# Shaping an antibody against a winged helix-turn-helix protein

The target is a winged helix-turn-helix domain-containing protein from Eubacteriales, and the sequence may represent just one domain of it. Its site spans helical stretches near both ends of the chain, neighbouring loops and the C-terminal tail.

Target sequence: MLNNNDYIILSSVRDKDNNLGLCKARGMTIDSLVDKSKLSTSTVRRSIKKLLDREFIDYGVRQINKNTFYVTEKGLMELKSVSKIIKIKGDNL

Starting antibody Fv: VH: QVQLQQPGAEVVKPGASVRLSCKASGYTFTNFNINWVKQRPGQGLEWIGNIYPGNGNTNHNEKFKSKATLTADTSSSTAYMQLSSLTSDDSAVYYCARSLLVLTPFDYWGQGTTLTVSS VL: DVQMTQSPASLSVSVGETVTITCRASENVYENVAWYQQKQGKSPQLLVYAADNLAAGVPSRFSGSGSGTQYSLKINSLQSEDFGSYYCQHLLTLPFTFGSGTKLEIK

A model of the two together, with the target as the first chain:
Amino acid sequence: MLNNNDYIILSSVRDKDNNLGLCKARGMTIDSLVDKSKLSTSTVRRSIKKLLDREFIDYGVRQINKNTFYVTEKGLMELKSVSKIIKIKGDNL
Amino acid sequence: QVQLQQPGAEVVKPGASVRLSCKASGYTFTNFNINWVKQRPGQGLEWIGNIYPGNGNTNHNEKFKSKATLTADTSSSTAYMQLSSLTSDDSAVYYCARSLLVLTPFDYWGQGTTLTVSS
Amino acid sequence: DVQMTQSPASLSVSVGETVTITCRASENVYENVAWYQQKQGKSPQLLVYAADNLAAGVPSRFSGSGSGTQYSLKINSLQSEDFGSYYCQHLLTLPFTFGSGTKLEIK
């Protein structure tokens, strides 16, 4: 299950016009994602691994020897569905 | 039942700092975010930021990043917002509200603290 | 920042009427919109989440709809307890901005 940091990072994958980064050609580097999300580099890298494993993001066109990332259709669907999760099973009763 | 308890009112002088509290009960405090929302008299709602008490992580509306410091005390199930360098523009009702994940709706709200900044 | 342009700012209506309040987001928010009701002197309460899901305990006369940049809250057969202010909020990216609000008054 994704945690808060994973969702912040997923929604922080933006293009250079600050729209959600749905285009492979306009992917975002880890350095830019660290800057945008305000999370540590190690946190961002761990979340990137989870998001890649879940196919919510994928590699974009490389930028000067740096990997970039964009949000997949599956990742977009996850963002659309997350606001429907209003409590954790077994919590508060 | 889920409750977020806030003091009803605070009165402070310009230039001072204040720490507003939000005491949670009826749920696992460390499993939900606490969001802070400002409402000036007769005005709309502004999201200030949030904290996840489970790890202390915070997110801010950039507008309030230098004004508000968000903390949580897990032993007392209490979230805090400190407002610094108070001016009359800071006079407002401040709500705390919980959300399960950072991108989820605010399902329970405190009753709000009315902050008055006057000399 | 995503802006939420809410309209109308106020509305005078009678009990039994049907009301629609709209919000336009400055960019696609992919149905990550919540609606809140705030009665005079009270804190906000969640009405609708994820654009069209009714929160627990909310009467069925309320409904939400929308996609892309256009979202609406509809109140069928308005009741006296429905008067107050209504706010939309997007929950896609930081900051989680609210609409400016709609005040619903008794005609």

Numbering is sequential along each chain. Binder residues are marked VH or VL, and unmarked residues are the target's. Each variant is built on, and compared with, the best design so far, called the incumbent. All structures and outcomes are computed rather than measured, so real binding may differ.

## 1. VH position 102

Would VH p.Val102Arg make the binder better? Probably not; it looks far worse. In CDR-H3, the valine packs against Asn4 and Ile8 while its backbone hydrogen-bonds to Asn4. With arginine, no reliable pose emerges, perhaps because a long, charged side chain suits this partly hydrophobic spot poorly.

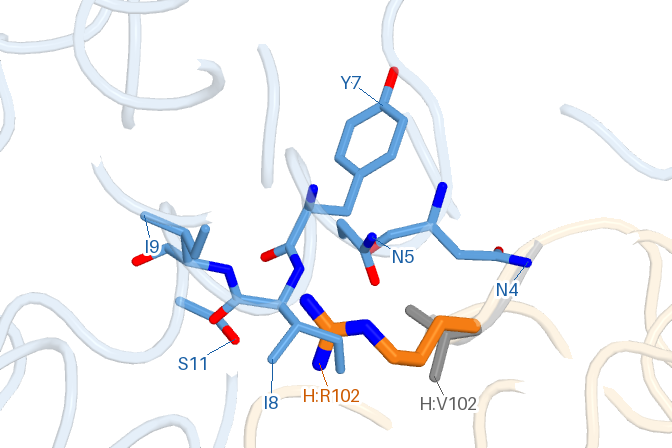
VH p.Val102Arg is laid onto the earlier pose near Asn4, Tyr7 and Ile8, with the old side chain gray, the new one orange and target residues blue. The close-ups each come from a single predicted structure, whose polar contacts are dashed; the discussion ignores those that don't recur across predictions.

## 2. VL positions 92 and 93

Does the binder bind better with VL p.Leu92Ile and p.Thr93Leu? Yes, the prediction is better. Both CDR-L3 residues originally only graze the target. Now VL Ile92 makes a backbone hydrogen bond to Ser11, and VL Leu93 rests against Ser11, Ser12 and Arg14. A closer fit may explain the gain, though neither substitution can take sole credit. The pair joins the incumbent.

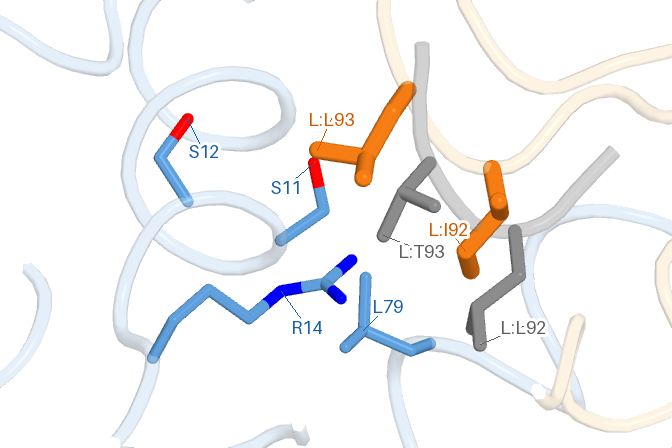
VL p.Leu92Ile and p.Thr93Leu appear with Ser11, Ser12 and Arg14.

## 3. VL position 92

Does predicted binding rise after VL p.Ile92Phe? No, it falls. Phenylalanine keeps the backbone bond to Ser11 and adds packing with Ser11, Arg14 and Leu20, while VL Asn32 loses touch with Ser83. The ring may nudge neighbouring loops out of place, so extra contact need not help.

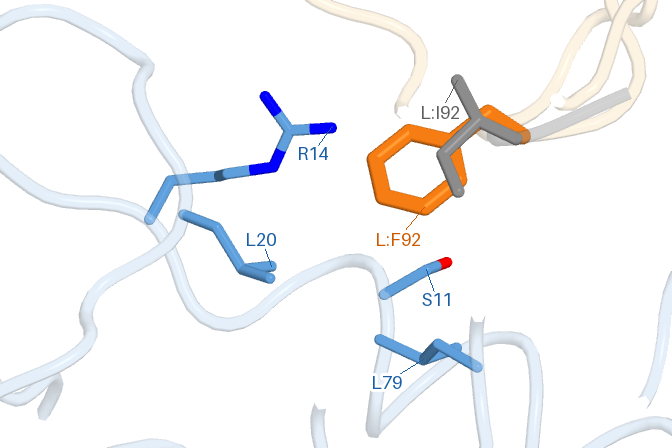
VL p.Ile92Phe appears with Ser11, Arg14 and Leu20.

## 4. VH positions 33 and 102

Are VH p.Asn33His and p.Val102Ile likely to strengthen binding? No, they probably weaken it greatly. The CDR-H1 histidine retains asparagine's hydrogen bond to Asn4 and adds packing, while isoleucine reproduces valine's contacts. Elsewhere, VH Phe32 leaves Lys87 and VL Asn32 leaves Ser83. These shifts hardly explain so large a drop, and the blame cannot be divided.

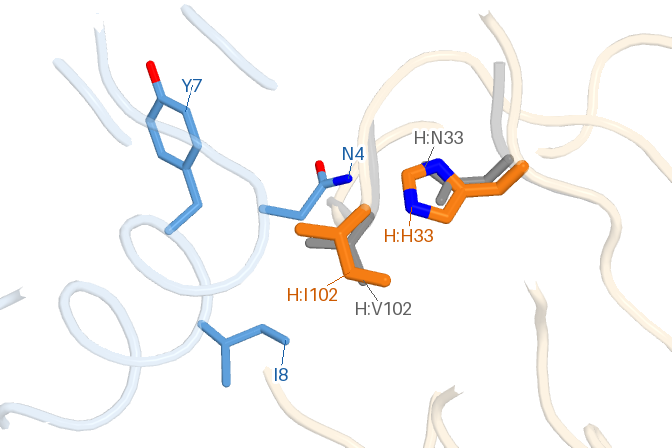
VH p.Asn33His and p.Val102Ile appear with Asn4, Tyr7 and Ile8.

## 5. VL position 50

Which way does predicted binding move with VL p.Ala50Pro? Sharply downward. The CDR-L2 alanine lies against Ser83 and Lys84, whereas proline touches only Ser83. CDR-H1 also loses packing with Lys87, Ile88 and Asp91. Proline's rigid backbone may alter how the whole Fv sits.

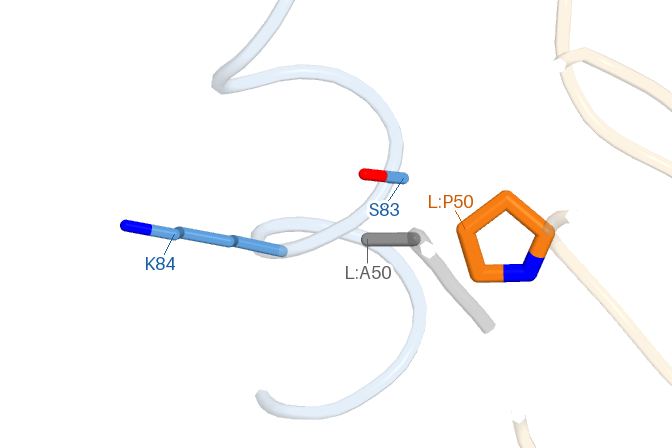
VL p.Ala50Pro appears with Ser83 and Lys84.

## 6. VH positions 100 and 102

Would VH p.Leu100Val with p.Val102His improve the binder? Probably not; it looks about unchanged. In CDR-H3, shortening the leucine preserves contact with Ile85, Ile86 and Ile88 but gives up Lys87. Histidine keeps valine's interactions with Asn4 and Ile8 and also reaches Tyr7. The effects may cancel, or both may be small. The incumbent stays.

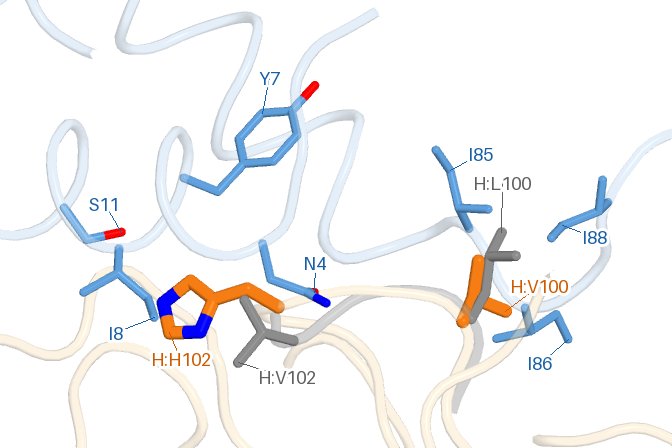
VH p.Leu100Val and p.Val102His appear with Asn4, Tyr7, Ile8, Ile85, Ile86 and Ile88.

## 7. VH position 104

Is the target bound better with VH p.Thr104Tyr? No, the model suggests worse. This CDR-H3 threonine just brushes Val82, Ser83 and Ile85. Tyrosine packs against Val82 and Ile85 and hydrogen-bonds to the Val82 backbone, but VH Leu100 loses Ile85 and Ile86. The ring seems to displace useful hydrophobic packing.

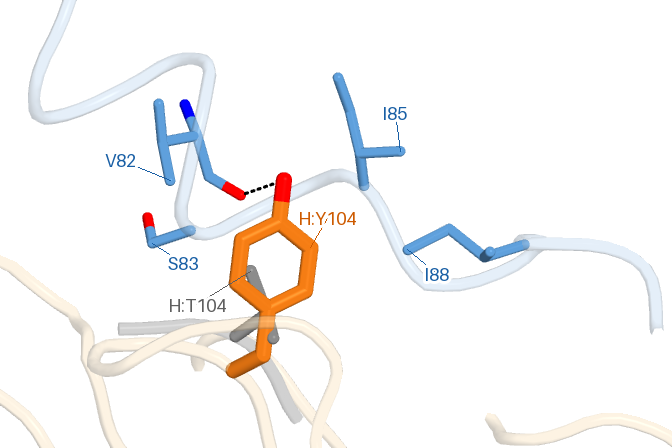
VH p.Thr104Tyr appears with Val82, Ser83 and Ile85.

## 8. VH position 33

Is binding expected to rise after VH p.Asn33Arg? No, it falls steeply. Asparagine hydrogen-bonds to Asn4, but the arginine variant has no dependable pose. Arginine also donates hydrogen bonds, yet may be too long for this close polar pairing.

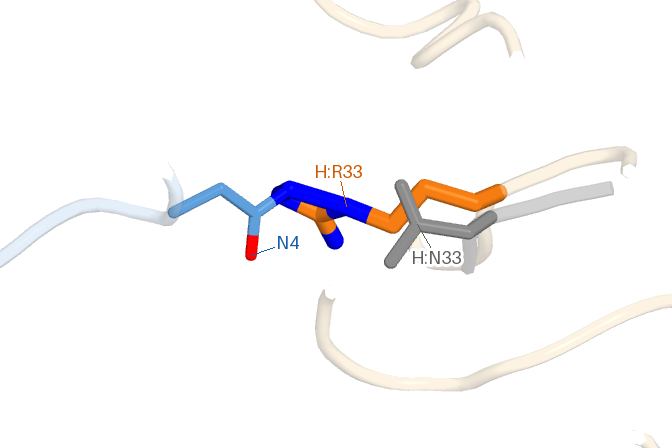
VH p.Asn33Arg appears with Asn4.

## 9. VL position 49

Is VL p.Tyr49Gln likely to strengthen binding? No, it probably weakens it. This framework tyrosine lies against Lys84 and Ile86. Glutamine still touches Ile86 and gains hydrogen bonds to the backbones of Ser83 and Ile85. However, the Lys84 contact goes, as does VH packing with Ile86 and Ile88. The new bonds apparently cannot replace a broad aromatic surface.

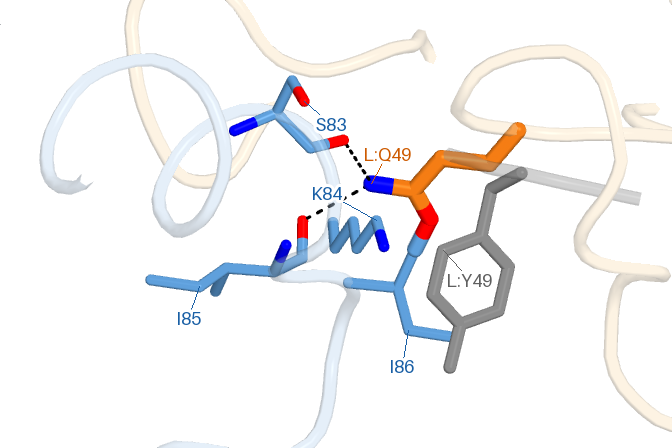
VL p.Tyr49Gln appears with Ser83, Lys84, Ile85 and Ile86.

## 10. VH position 103 and VL position 92

In which direction do VH p.Leu103Trp and VL p.Ile92Thr take predicted binding? Far downward. In the incumbent, the CDR-H3 leucine meets Tyr7 and the isoleucine's backbone bonds to Ser11. The variant cannot be placed with confidence. Tryptophan's bulk, threonine's smaller and more polar side chain, or both could be responsible.

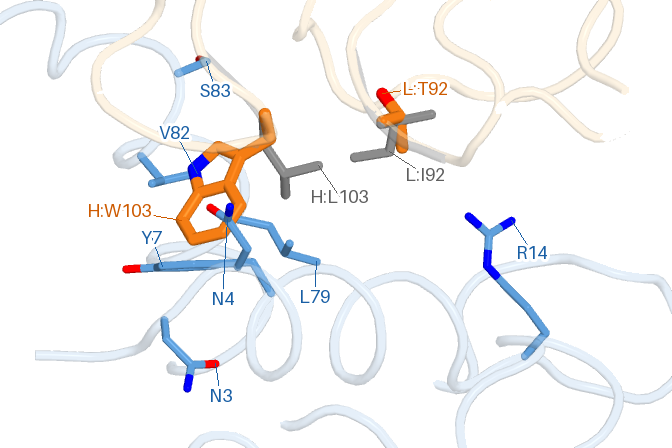
VH p.Leu103Trp and VL p.Ile92Thr are laid onto the earlier pose near Tyr7, Arg14, Leu79 and Val82.

## 11. VH position 104

Would VH p.Thr104Phe make a better binder? Probably not; it looks much worse. Threonine's light touch near Val82 and Ser83 gives way to a model with no trustworthy pose. Together with the tyrosine variant, this suggests too little room for a ring, and phenylalanine lacks the hydroxyl that might partly compensate.

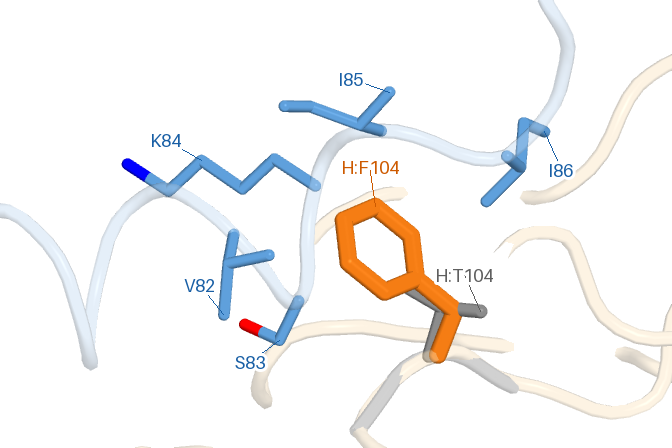
VH p.Thr104Phe is laid onto the earlier pose beside Val82, Ser83 and Ile85.

## 12. VL position 49

Does the antibody bind better with VL p.Tyr49Asp? No, it is predicted to be far worse. The tyrosine covers Lys84 and Ile86, and no convincing pose forms without it here. Although a nearby lysine might seem inviting, aspartate removes even more nonpolar surface than glutamine and would put charge beside an isoleucine.

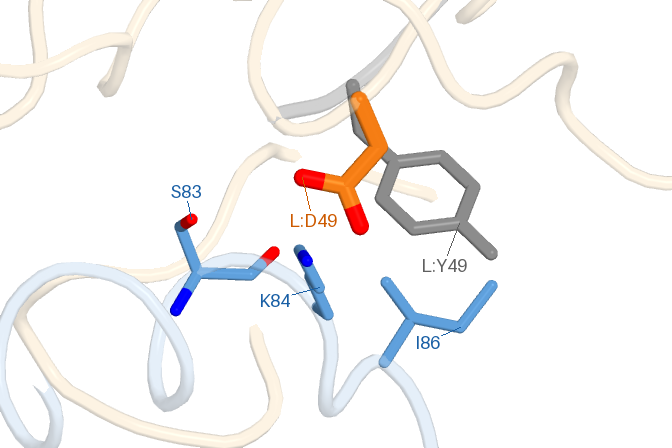
VL p.Tyr49Asp is laid onto the earlier pose beside Ser83, Lys84 and Ile86.

## 13. VL position 30

Does modelled binding rise after VL p.Tyr30Leu? Yes, it rises. The CDR-L1 tyrosine packs against Leu20 and hydrogen-bonds to its backbone. Leucine gives up that bond but touches both Leu20 and Leu76, while VL Asn28 gains a backbone hydrogen bond to Arg14. A smaller aliphatic side chain may settle better among these leucines. This variant becomes the incumbent.

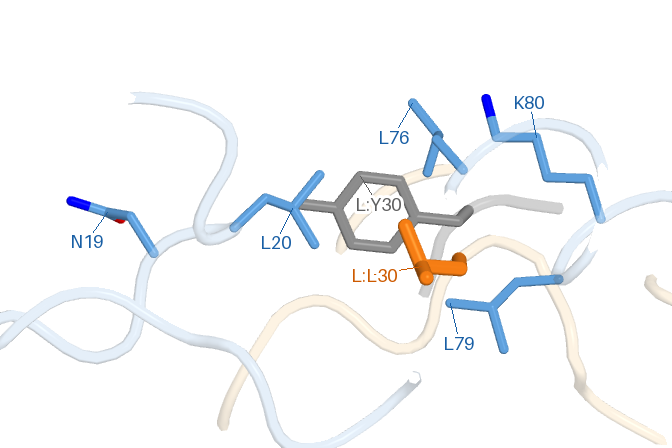
VL p.Tyr30Leu appears with Leu20, Leu76 and Lys80.

## 14. VL position 94

Is VL p.Leu94Arg likely to tighten binding? No, it probably loosens it. The CDR-L3 leucine packs against Ile8, whereas arginine instead hydrogen-bonds to the backbones of Ser37 and Lys38. The salt bridge from VL Asp1 to Lys38 and the hydrogen bond from VH Asn59 to Asn5 both disappear. The trade seems to cost more than it returns.

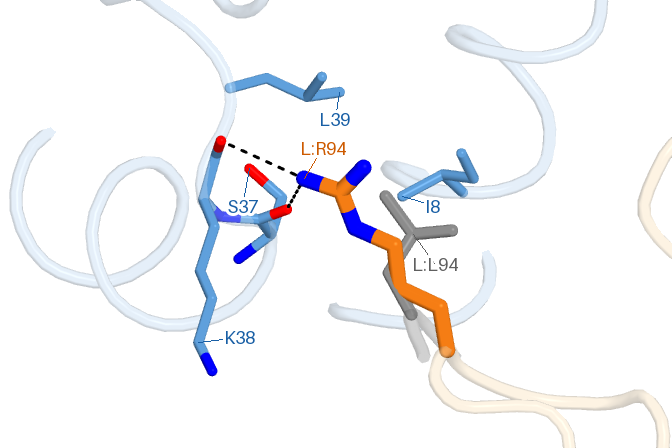
VL p.Leu94Arg appears with Ile8, Ser37 and Lys38.

## 15. VH position 32

Which way is binding expected to shift with VH p.Phe32Tyr? Upward. The CDR-H1 phenylalanine packs against Asp91. Tyrosine preserves that contact, adds Lys87, and hydrogen-bonds to Asp91 and the Ile88 backbone. One added hydroxyl plausibly anchors the target's tail, despite the loss of a salt bridge between VL Glu31 and Lys80. The substitution is carried forward.

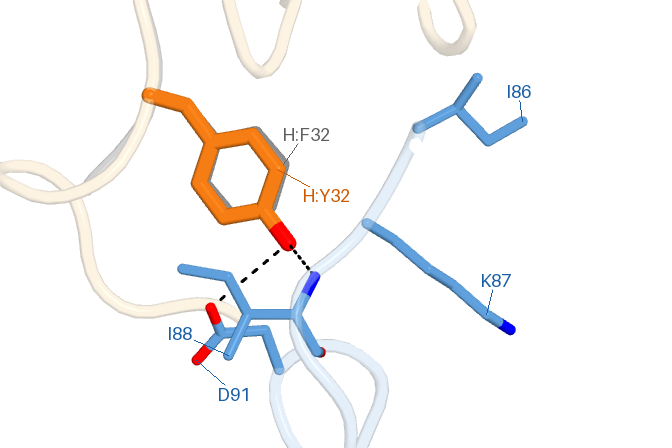
VH p.Phe32Tyr appears with Lys87, Ile88 and Asp91.

## 16. VL position 32

Would VL p.Asn32Phe improve the binder? Probably not; it looks much the same. The CDR-L1 asparagine scarcely reaches Ser83, while phenylalanine packs against Leu79 and Ser83. Meanwhile, VH Leu103 and VH Thr104 lose Ser83, so contact seems merely redistributed. The incumbent stands.

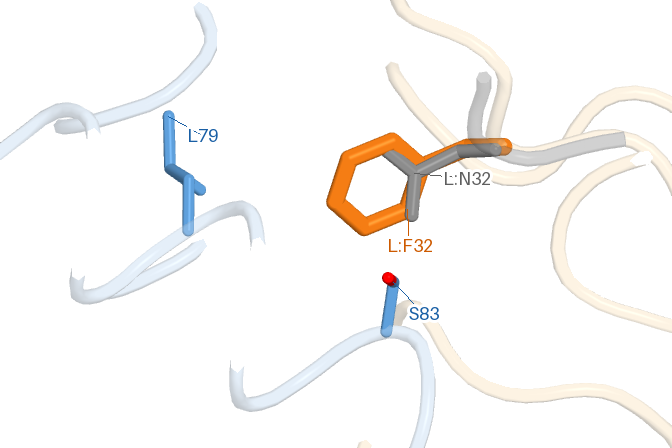
VL p.Asn32Phe appears with Leu79 and Ser83.

## The resulting design

The best design is variant 15, combining VH p.Phe32Tyr with VL p.Tyr30Leu, p.Leu92Ile and p.Thr93Leu. It is predicted to bind far better than the starting antibody, with a confidently modelled interface.

Final sequence: VH: QVQLQQPGAEVVKPGASVRLSCKASGYTFTNYNINWVKQRPGQGLEWIGNIYPGNGNTNHNEKFKSKATLTADTSSSTAYMQLSSLTSDDSAVYYCARSLLVLTPFDYWGQGTTLTVSS VL: DVQMTQSPASLSVSVGETVTITCRASENVLENVAWYQQKQGKSPQLLVYAADNLAAGVPSRFSGSGSGTQYSLKINSLQSEDFGSYYCQHLILLPFTFGSGTKLEIK

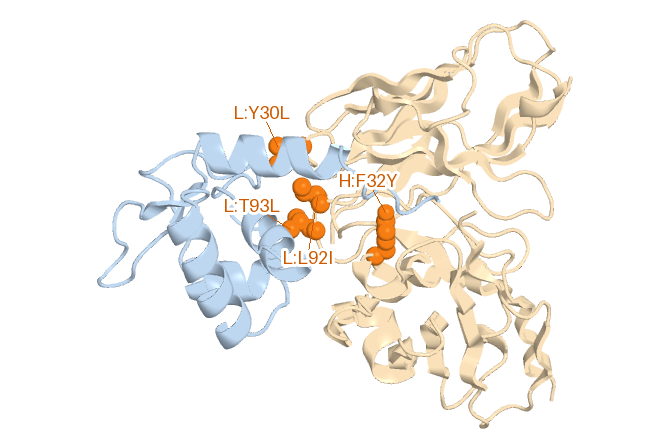
The whole final complex shows the target in pale blue and the binder in pale orange, with side chains that differ from the start as orange spheres.

## What this target wants

The predictions favor hydrophobic side chains of moderate size across much of the site. VH Leu100 and VH Pro105 meet the isoleucine-rich stretch from Ile85 to Ile88, with aromatic VL Tyr49 alongside. VH Leu101, VH Val102, VH Leu103 and VL Leu94 cover the helix bearing Tyr7 and Ile8. Leucine suits VL 30 beside Leu20, and VL Ile92 and VL Leu93 work as a pair near Ser11.

Favored polar contacts complement this packing: VH Tyr32 bonds to Asp91 and the Ile88 backbone, and compact VH Asn33 bonds to Asn4. The final model also has VL Glu27 and VL Asp1 forming salt bridges with Arg14, Lys36 and Lys38, though neither was varied.

The predictions disfavor arginine at VH 33, VH 102 and VL 94, aromatic rings at VH 104 and VL 92, proline at VL 50, and glutamine or aspartate at VL 49. They lean toward new hydrogen bonds that preserve the surrounding packing and away from those that displace it.